# Mutations in a nanobody designed against a HEAT repeat protein

The target is a HEAT repeat domain-containing protein from Bacillales.

Target sequence: MDKVTCIAYLLYKSSKNQDIREKAILLLNGDLSIRDLKKDASIQAHVIIAESLLKKNQIDKDQVQHFAEQFMYLEV

Starting nanobody, numbered sequentially rather than by an antibody scheme: AVQLQASGGGFVQPGGSLRLSCAASGFTFSDYNMGWFRQAPGKEREFVSAISSSGEFTYYADSVKGRFTISRDNSKNTVYLQMNSLRAEDTATYYCAAGEASRGFIARPRNVQYWGQGTQVTVSS

Predicted starting complex, target first:
């Protein structure tokens, strides 16, 4: 399973806050790392929850693919 | 040294098919997202398709959806692009692309870590 893509999706889904969603897209495309996101206290909890969901394999694969296809070209 | 060797290009009539291969060496193939880009003369290199390191997720540019199929064989360190229903606008040099899965997706050229030398595909009557 592609960890970074899955965590980006889960982060995007975790909030309707535009800043969090923008950072999820930056993570998807490699402009930010998981380490970078964990430095931001406002986002850290969302990342930890996403990592936990990934370990439990609680992910809809089709939704991850759809998310990536929606944003794979987007410059933020 | 990292090498991406693309092959399988050629001359084909519209409606025809080709299968591209890209053999990879110099890195742990199963840790890398793989993809294909193409570039026609006078145009920017554009995304064609990508496949995740596990092969679980596949992605296609809108212009090729339903006609092209990406796959990978991690035991052979090789990614493939099956191109069906080829059109004149598919004429381009096709480049194999690689990026570590831990570094994110490779749909944009600037996110690609390694490029192959390319293989020419020409679709003409």
């Amino acid at each position: 399973m592609d960890k970074v893509t899955c965590i980006a999706y889960l982060l995007y889904k975790s909030s309707k806050n535009q800043d969090i969603r923008e950072k999820a897209i930056l993570l998807l495309n490699g402009d930010l790392s998981i380490r970078d996101l964990k430095k931001d206290a406002s986002i850290q909890a969302h990342v930890i929850i996403a990592e936990s969901l990934l370990k439990k394999n609680q992910i809809d694969k089709d939704q991850v693919q759809h998310f990536a296809e929606q944003f794979m070209y987007l410059e933020v | 040294a990292v090498q991406l060797q693309a092959s399988g290009g050629g001359f084909v009539q519209p409606g025809g098919s080709l299968r591209l291969s890209c053999a990879a060496s110099g890195f742990t193939f199963s840790d890398y997202n793989m993809g294909w880009f193409r570039q026609a003369p006078g145009k920017e290199r554009e995304f064609v398709s990508a496949i995740s390191s596990s092969g679980e997720f596949t992605y296609y540019a809108d212009s090729v959806k339903g006609r092209f199929t990406i796959s990978r064989d991690n035991s052979k360190n090789t990614v493939y692009l099956q191109m069906n229903s080829l059109r004149a606008e598919d004429t381009a040099t096709y480049y194999c692309a690689a990026g570590e899965a831990s570094r994110g997706f490779i749909a944009r050229p600037r996110n690609v870590q390694y490029w192959g030398q390319g293989t020419q595909v020409t679709v003409s009557s």

All structures and binding effects described here are inferred by computation, and none is measured.

## Design 1: E56→D

The binder mutation E56→D, in CDR2, leaves predicted affinity about the same and is not kept. E56 rests against target K61 and hydrogen-bonds to it through its own backbone. The shorter aspartate instead bonds to the backbone of target M1, apparently an even exchange.

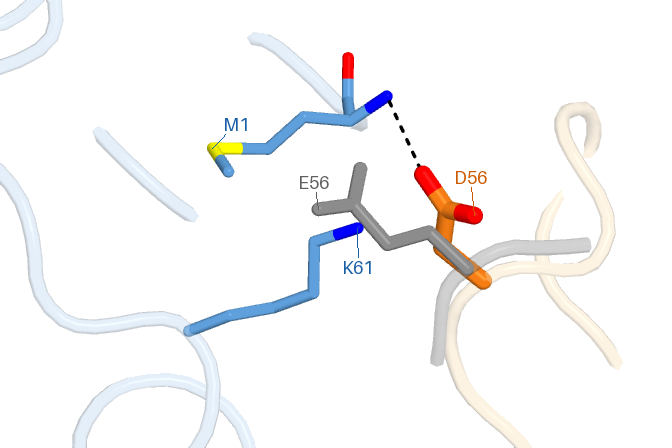
E56→D with target M1 and K61, showing the old side chain in gray, the new one in orange and target residues in blue. Only one of the repeated predictions is pictured each time, with dashes for its possible hydrogen bonds; the discussion ignores those that don't recur across predictions.

## Design 2: S102→R

With S102→R in CDR3, the design ranks about level with the starting nanobody, which remains the working design. Serine and arginine both only graze target V4, so the added length and charge seem to find no partner.

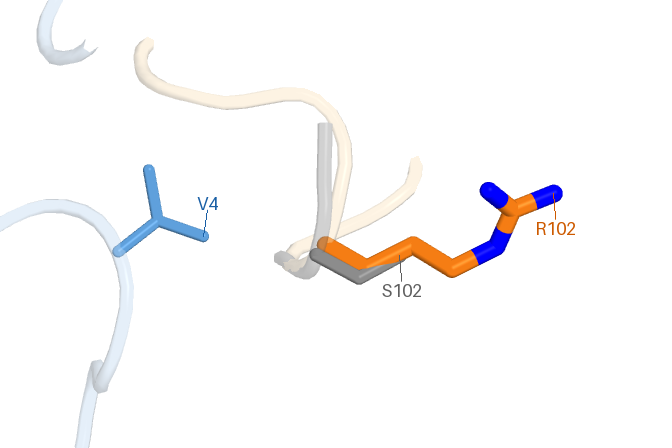
S102→R beside target V4.

## Design 3: A101→G

A101→G, also in CDR3, has no appreciable predicted effect and is set aside. Contact with target V4 is marginal with or without the methyl group. Binder R108 gains a hydrogen bond to the backbone of target L74, without evident benefit.

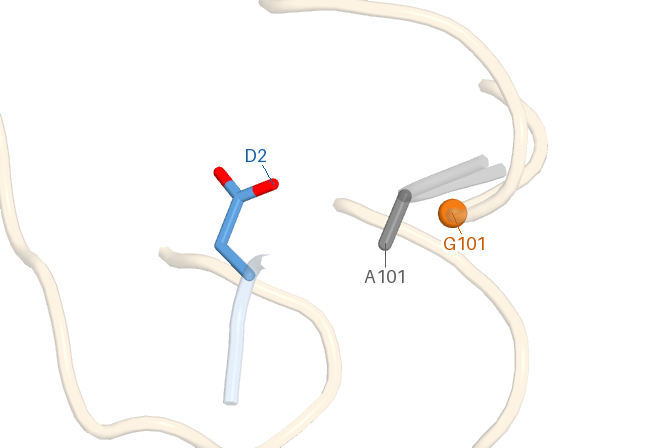
A101→G shown with target D2.

## Design 4: F105→L

F105→L in CDR3 is expected to enhance affinity and enters the working design. The main chain keeps its hydrogen bond to the backbone of target L28, while side-chain packing shifts from target M72 to L28 itself. The smaller, branched leucine may fit this nonpolar spot more comfortably than a ring. Binder R108 again bonds to the backbone of target L74, although design 3 suggests that this alone is insufficient.

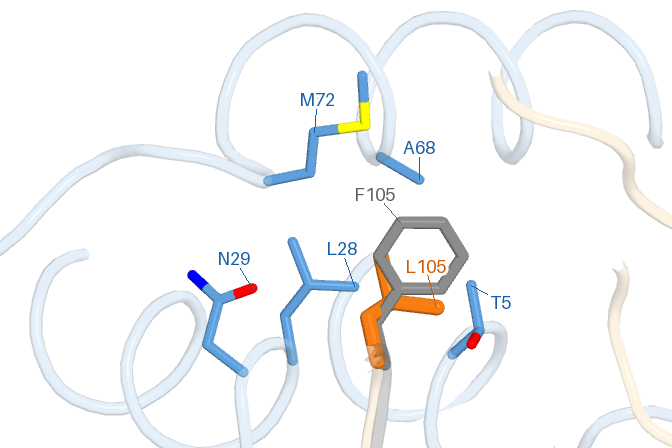
F105→L among target T5, L28, N29, A68 and M72.

## Design 5: S52→W

S52→W in CDR2 gives a far poorer predicted binder and is discarded. Serine lies against target D2, and tryptophan touches both D2 and T5. Despite the added contact, the indole is probably too bulky for the space beside the aspartate.

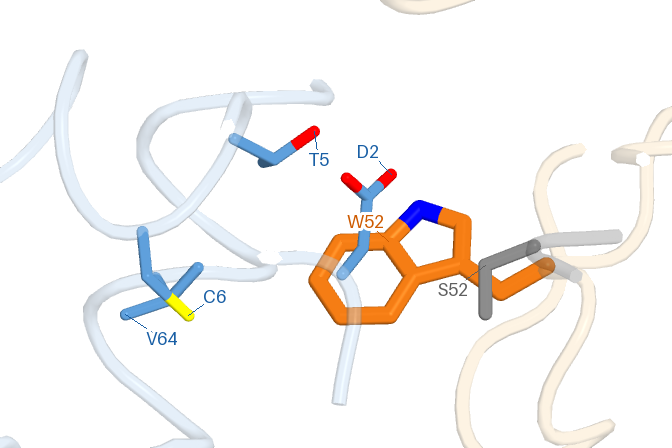
S52→W with target D2, T5, C6 and V64.

## Design 6: Y59→F

The predicted effect of Y59→F in CDR2 is positive, and the mutation is carried forward alongside L105. Without its hydroxyl, the ring still covers target A68, E69 and M72 and here also reaches Q65. Nearby, the backbone of binder S53 and both the backbone and side chain of S54 gain hydrogen bonds to target D2. The benefit may come from a less polar ring, from a resettling of the loop, or from both.

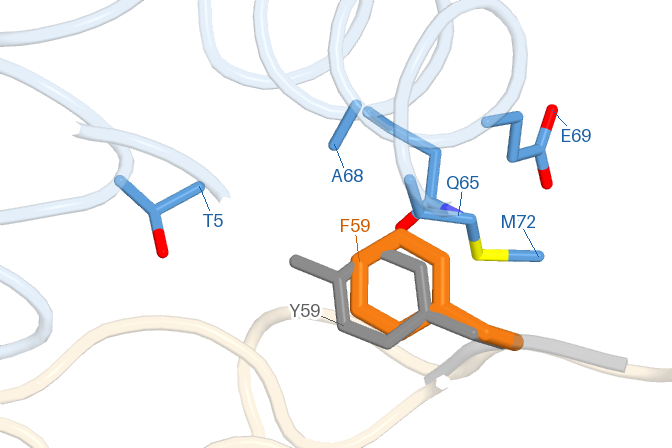
Y59→F with target Q65, A68, E69 and M72.

## Design 7: E56→D

Applied to the working design containing L105 and F59, E56→D ranks better and is retained. Both acids lie against target K61, form a salt bridge with it and sit near the like charge of target D2, so the contacts do not explain the gain. The same mutation is neutral in design 1, which suggests that its effect depends on the surrounding sequence.

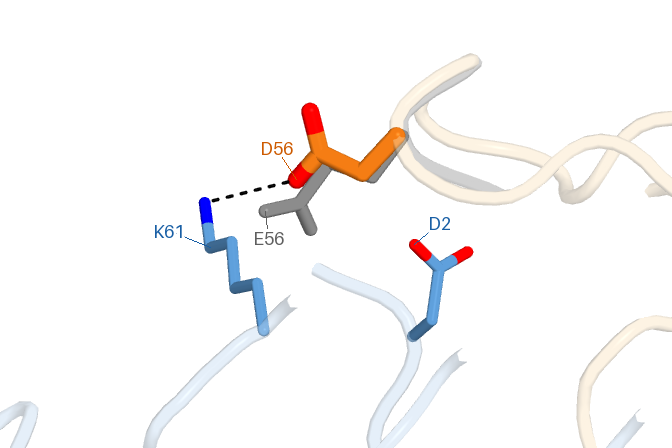
E56→D with target D2 and K61.

## Design 8: S54→W

S54→W in CDR2 is expected to reduce affinity greatly and is rejected. In the working design, binder S52, S53 and S54 all hydrogen-bond to target D2, their hydroxyls and backbone amides being natural donors for a carboxylate. Tryptophan leans on target M1 instead, and all three positions lose their bonds to D2. The new packing appears to be poor compensation.

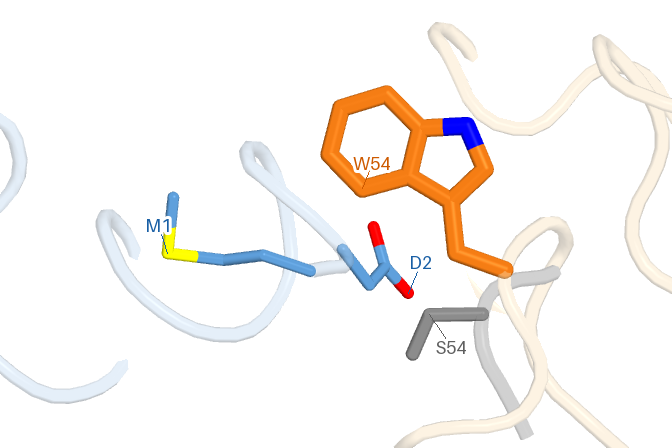
S54→W beside target M1 and D2.

## Design 9: S54→L

The S54→L design ranks far worse, so serine stays. Leucine finds no lasting contact with the target, and binder positions 52 to 54 again lose their hydrogen bonds to target D2. Binder D56 picks up contacts with target M1, D2 and K61, suggesting a rearranged loop that cannot make up the loss.

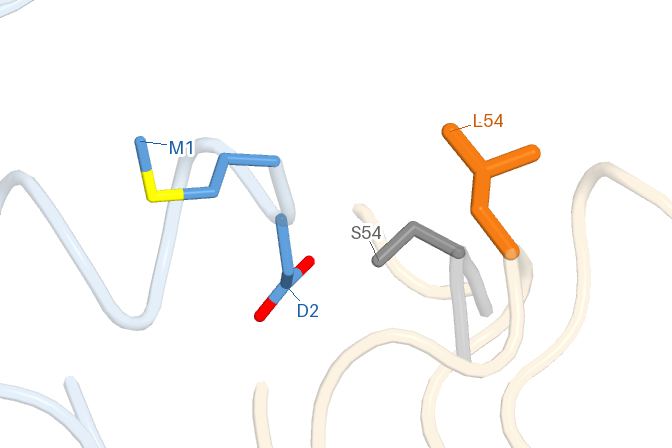
S54→L beside target M1 and D2.

## Design 10: S52→H

With S52→H, the nanobody is expected to be a much weaker binder, and the mutation is dropped. Histidine preserves a hydrogen bond to target D2, adds one to T5 and presses against both, while binder K65 gains a salt bridge with target E69. However, binder S53 loses its bonds to D2, and S54 loses its backbone bond. As with tryptophan, the likely problem is size: a larger residue can make contacts of its own while disturbing its neighbours.

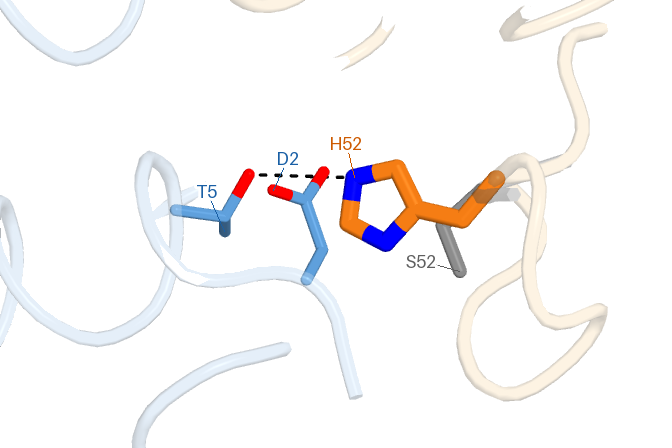
S52→H with target D2 and T5.

## Design 11: F57→L

F57→L in CDR2 has a strongly negative predicted effect and is not adopted. The phenyl ring spans two stretches of the target, touching D2, T5 and C6 in one and K61, V64 and Q65 in the other. Leucine reaches only T5, K61 and Q65, and each of the binder's serines at 52 to 54 loses hydrogen bonding to D2. The ring probably both fills this site and braces the loop.

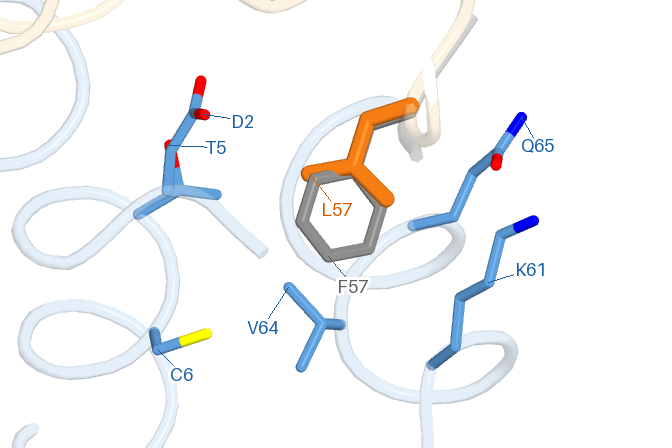
F57→L among target D2, T5, C6, K61, V64 and Q65.

## Design 12: F59→Y

The reversion F59→Y yields a poorer predicted binder, so F59 remains. Both rings contact target A68, E69 and M72, leaving the difference unexplained by contacts alone. Together with design 6, the result suggests that the hydroxyl is a liability here.

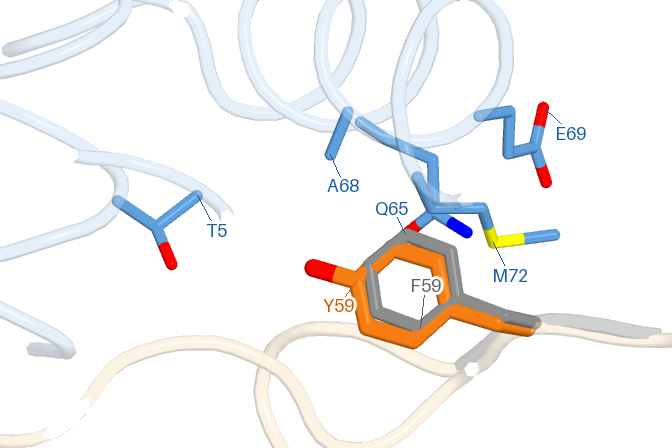
F59→Y with target Q65, A68, E69 and M72.

## Design 13: F59→W

F59→W is expected to reduce affinity and is not kept. Tryptophan meets the same target residues as phenylalanine, namely A68, E69 and M72. One possible reading is that, like tyrosine, it adds bulk and a polar group without gaining a partner for either.

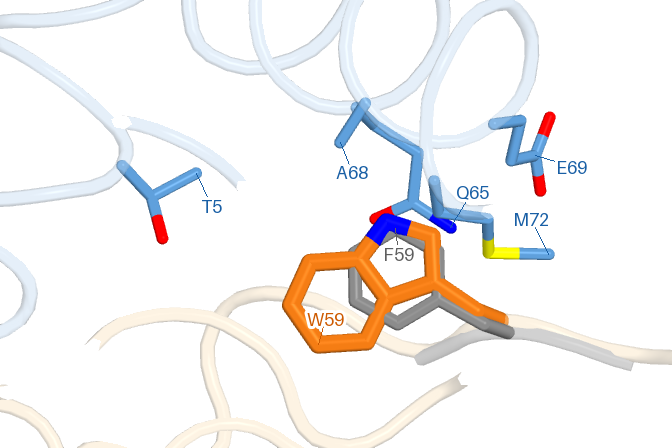
F59→W with target Q65, A68, E69 and M72.

## Design 14: R108→N

R108→N in CDR3 ranks worse, and the working design keeps arginine. R108 forms salt bridges with target D31 and E75, hydrogen-bonds to the backbones of N29 and L74, and lies along N29, Y73 and E75. The short, neutral asparagine merely brushes Y73 and E75, so both reach and charge probably matter. Binder F47 also shifts from target M72 and Y73 to L74, and binder A107 loses contact with Y73.

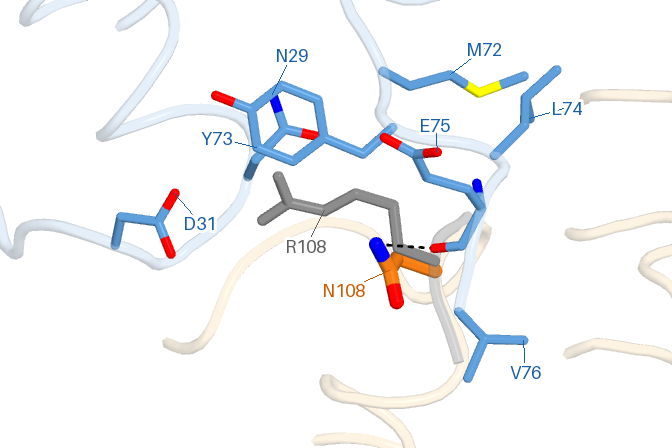
R108→N among target N29, D31, M72, Y73, L74 and E75.

## Design 15: S54→K

The predicted effect of S54→K is negative, and the mutation is discarded. Although lysine could in principle pair with target D2, it makes no stable target contact. Binder positions 52 to 54 lose their bonds to D2, and binder D56 gains the contacts seen in design 9. Aromatic, aliphatic and basic replacements thus all disrupt this network, which points to a need for serine's small size and hydroxyl.

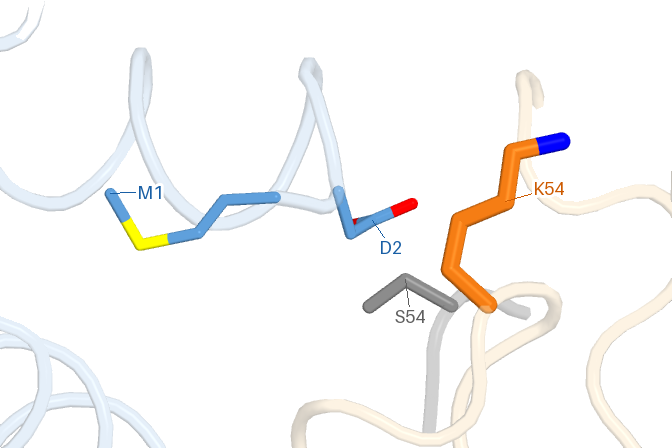
S54→K beside target M1 and D2.

## Design 16: D56→K

The charge reversal D56→K leaves expected affinity essentially unchanged, and D56 stays. Lysine gives up the salt bridge with target K61 and only skims D2, K61 and Q65. It also removes a negative charge from beside target D2, so relief of repulsion may offset the lost attraction.

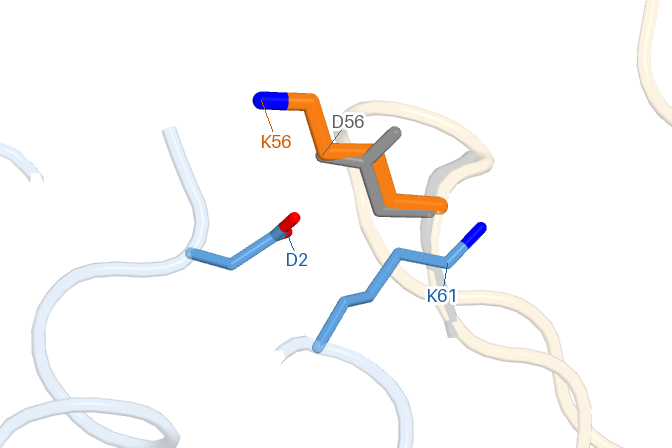
D56→K with target D2 and K61.

## Design 17: F57→Q

The F57→Q design is expected to be a weaker binder and is set aside. Polar, flexible glutamine leaves the whole site occupied by the ring and touches target M1 instead. As with leucine, the binder's serines lose part of their hold on target D2. New hydrogen bonds from binder D56 to the target M1 backbone, and from binder N111 to target D31, apparently do not compensate.

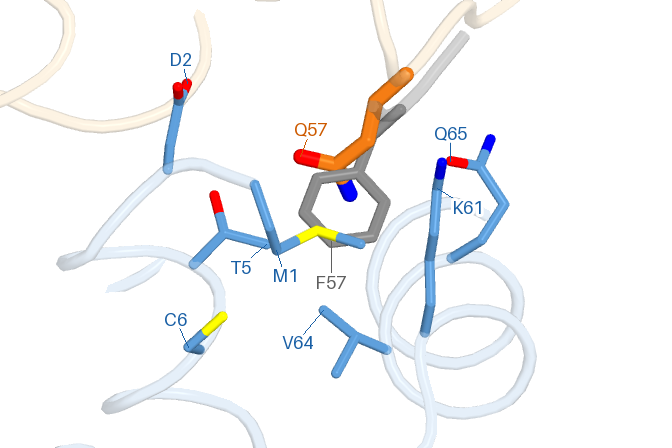
F57→Q among target M1, D2, T5, C6, K61, V64 and Q65.

## Design 18: G104→V

G104→V in CDR3 ranks far worse and is rejected. Glycine passes lightly over target V4 and the stretch from L27 to G30. Valine presses on target G30, and binder R108 loses its hydrogen bond to the backbone of target N29. There may be too little room for a branched side chain, or the loop may need a conformation that glycine adopts more easily.

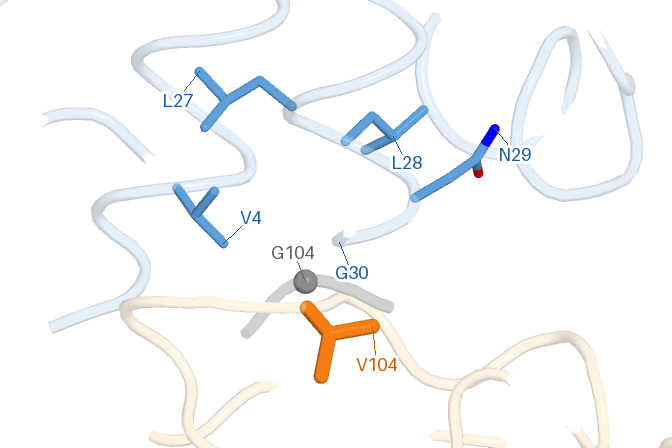
G104→V with target V4, L27, L28, N29 and G30.

## Design 19: L105→F

The reversion L105→F gives a poorer predicted binder, so leucine is retained. The main-chain hydrogen bond with target L28 persists, but the side chain turns from L28 back to target M72. This mirrors design 4 and supports the inference that leucine against L28 is the better fit.

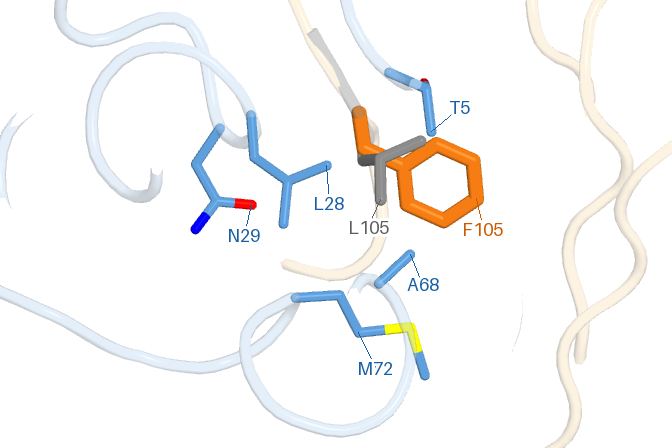
L105→F among target T5, L28, N29, A68 and M72.

## The final design: E56→D, Y59→F and F105→L

The best design overall is design 7, which combines E56→D, Y59→F and F105→L. It is expected to be a much stronger binder than the starting nanobody, and its interface is predicted with confidence.

Final sequence: AVQLQASGGGFVQPGGSLRLSCAASGFTFSDYNMGWFRQAPGKEREFVSAISSSGDFTFYADSVKGRFTISRDNSKNTVYLQMNSLRAEDTATYYCAAGEASRGLIARPRNVQYWGQGTQVTVSS

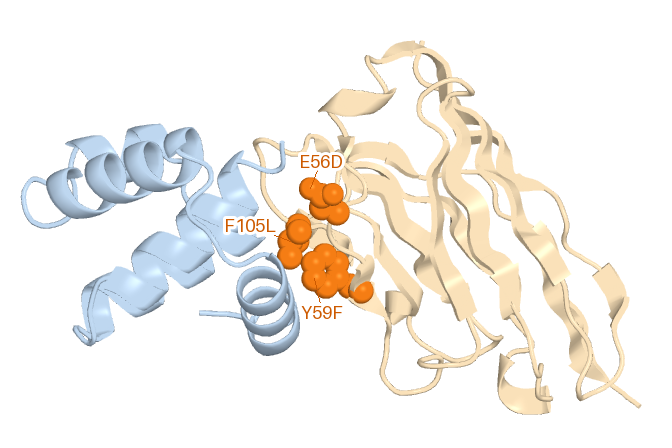
The final complex, with the target in pale blue, the binder in pale orange and the side chains that differ from the start as orange spheres.

## What the predictions favor against this target

In the binder's CDR2, the predictions favor small hydrogen-bond donors around target D2, supplied by S52, S53 and S54. They favor phenylalanine at 57, bridging the target's N-terminal region and its K61 to Q65 helical face, and again at 59, against target A68, E69 and M72. Binder position 56 is less demanding about charge: aspartate outranks glutamate once L105 and F59 are present, yet lysine does about as well.

In CDR3, the predictions favor glycine at 104, leucine at 105 against target L28, and a long, positive arginine at 108 reaching target D31 and E75. The mutations tried at the peripheral binder positions 101 and 102 make little difference. Other modelled contacts are untested by mutation: binder F47 and A107 rest on target M72 and Y73, binder T58 and N111 hydrogen-bond to target Q65 and N29 respectively, and binder R110 pairs with target D31 and E75.

The binder changes to avoid, according to these predictions, are larger residues at 52 and 54, loss of the ring at 57, larger or more polar rings at 59, valine at 104, phenylalanine at 105 and a short, neutral residue at 108. Added contact is no predicted advantage when it costs the hydrogen bonds around target D2.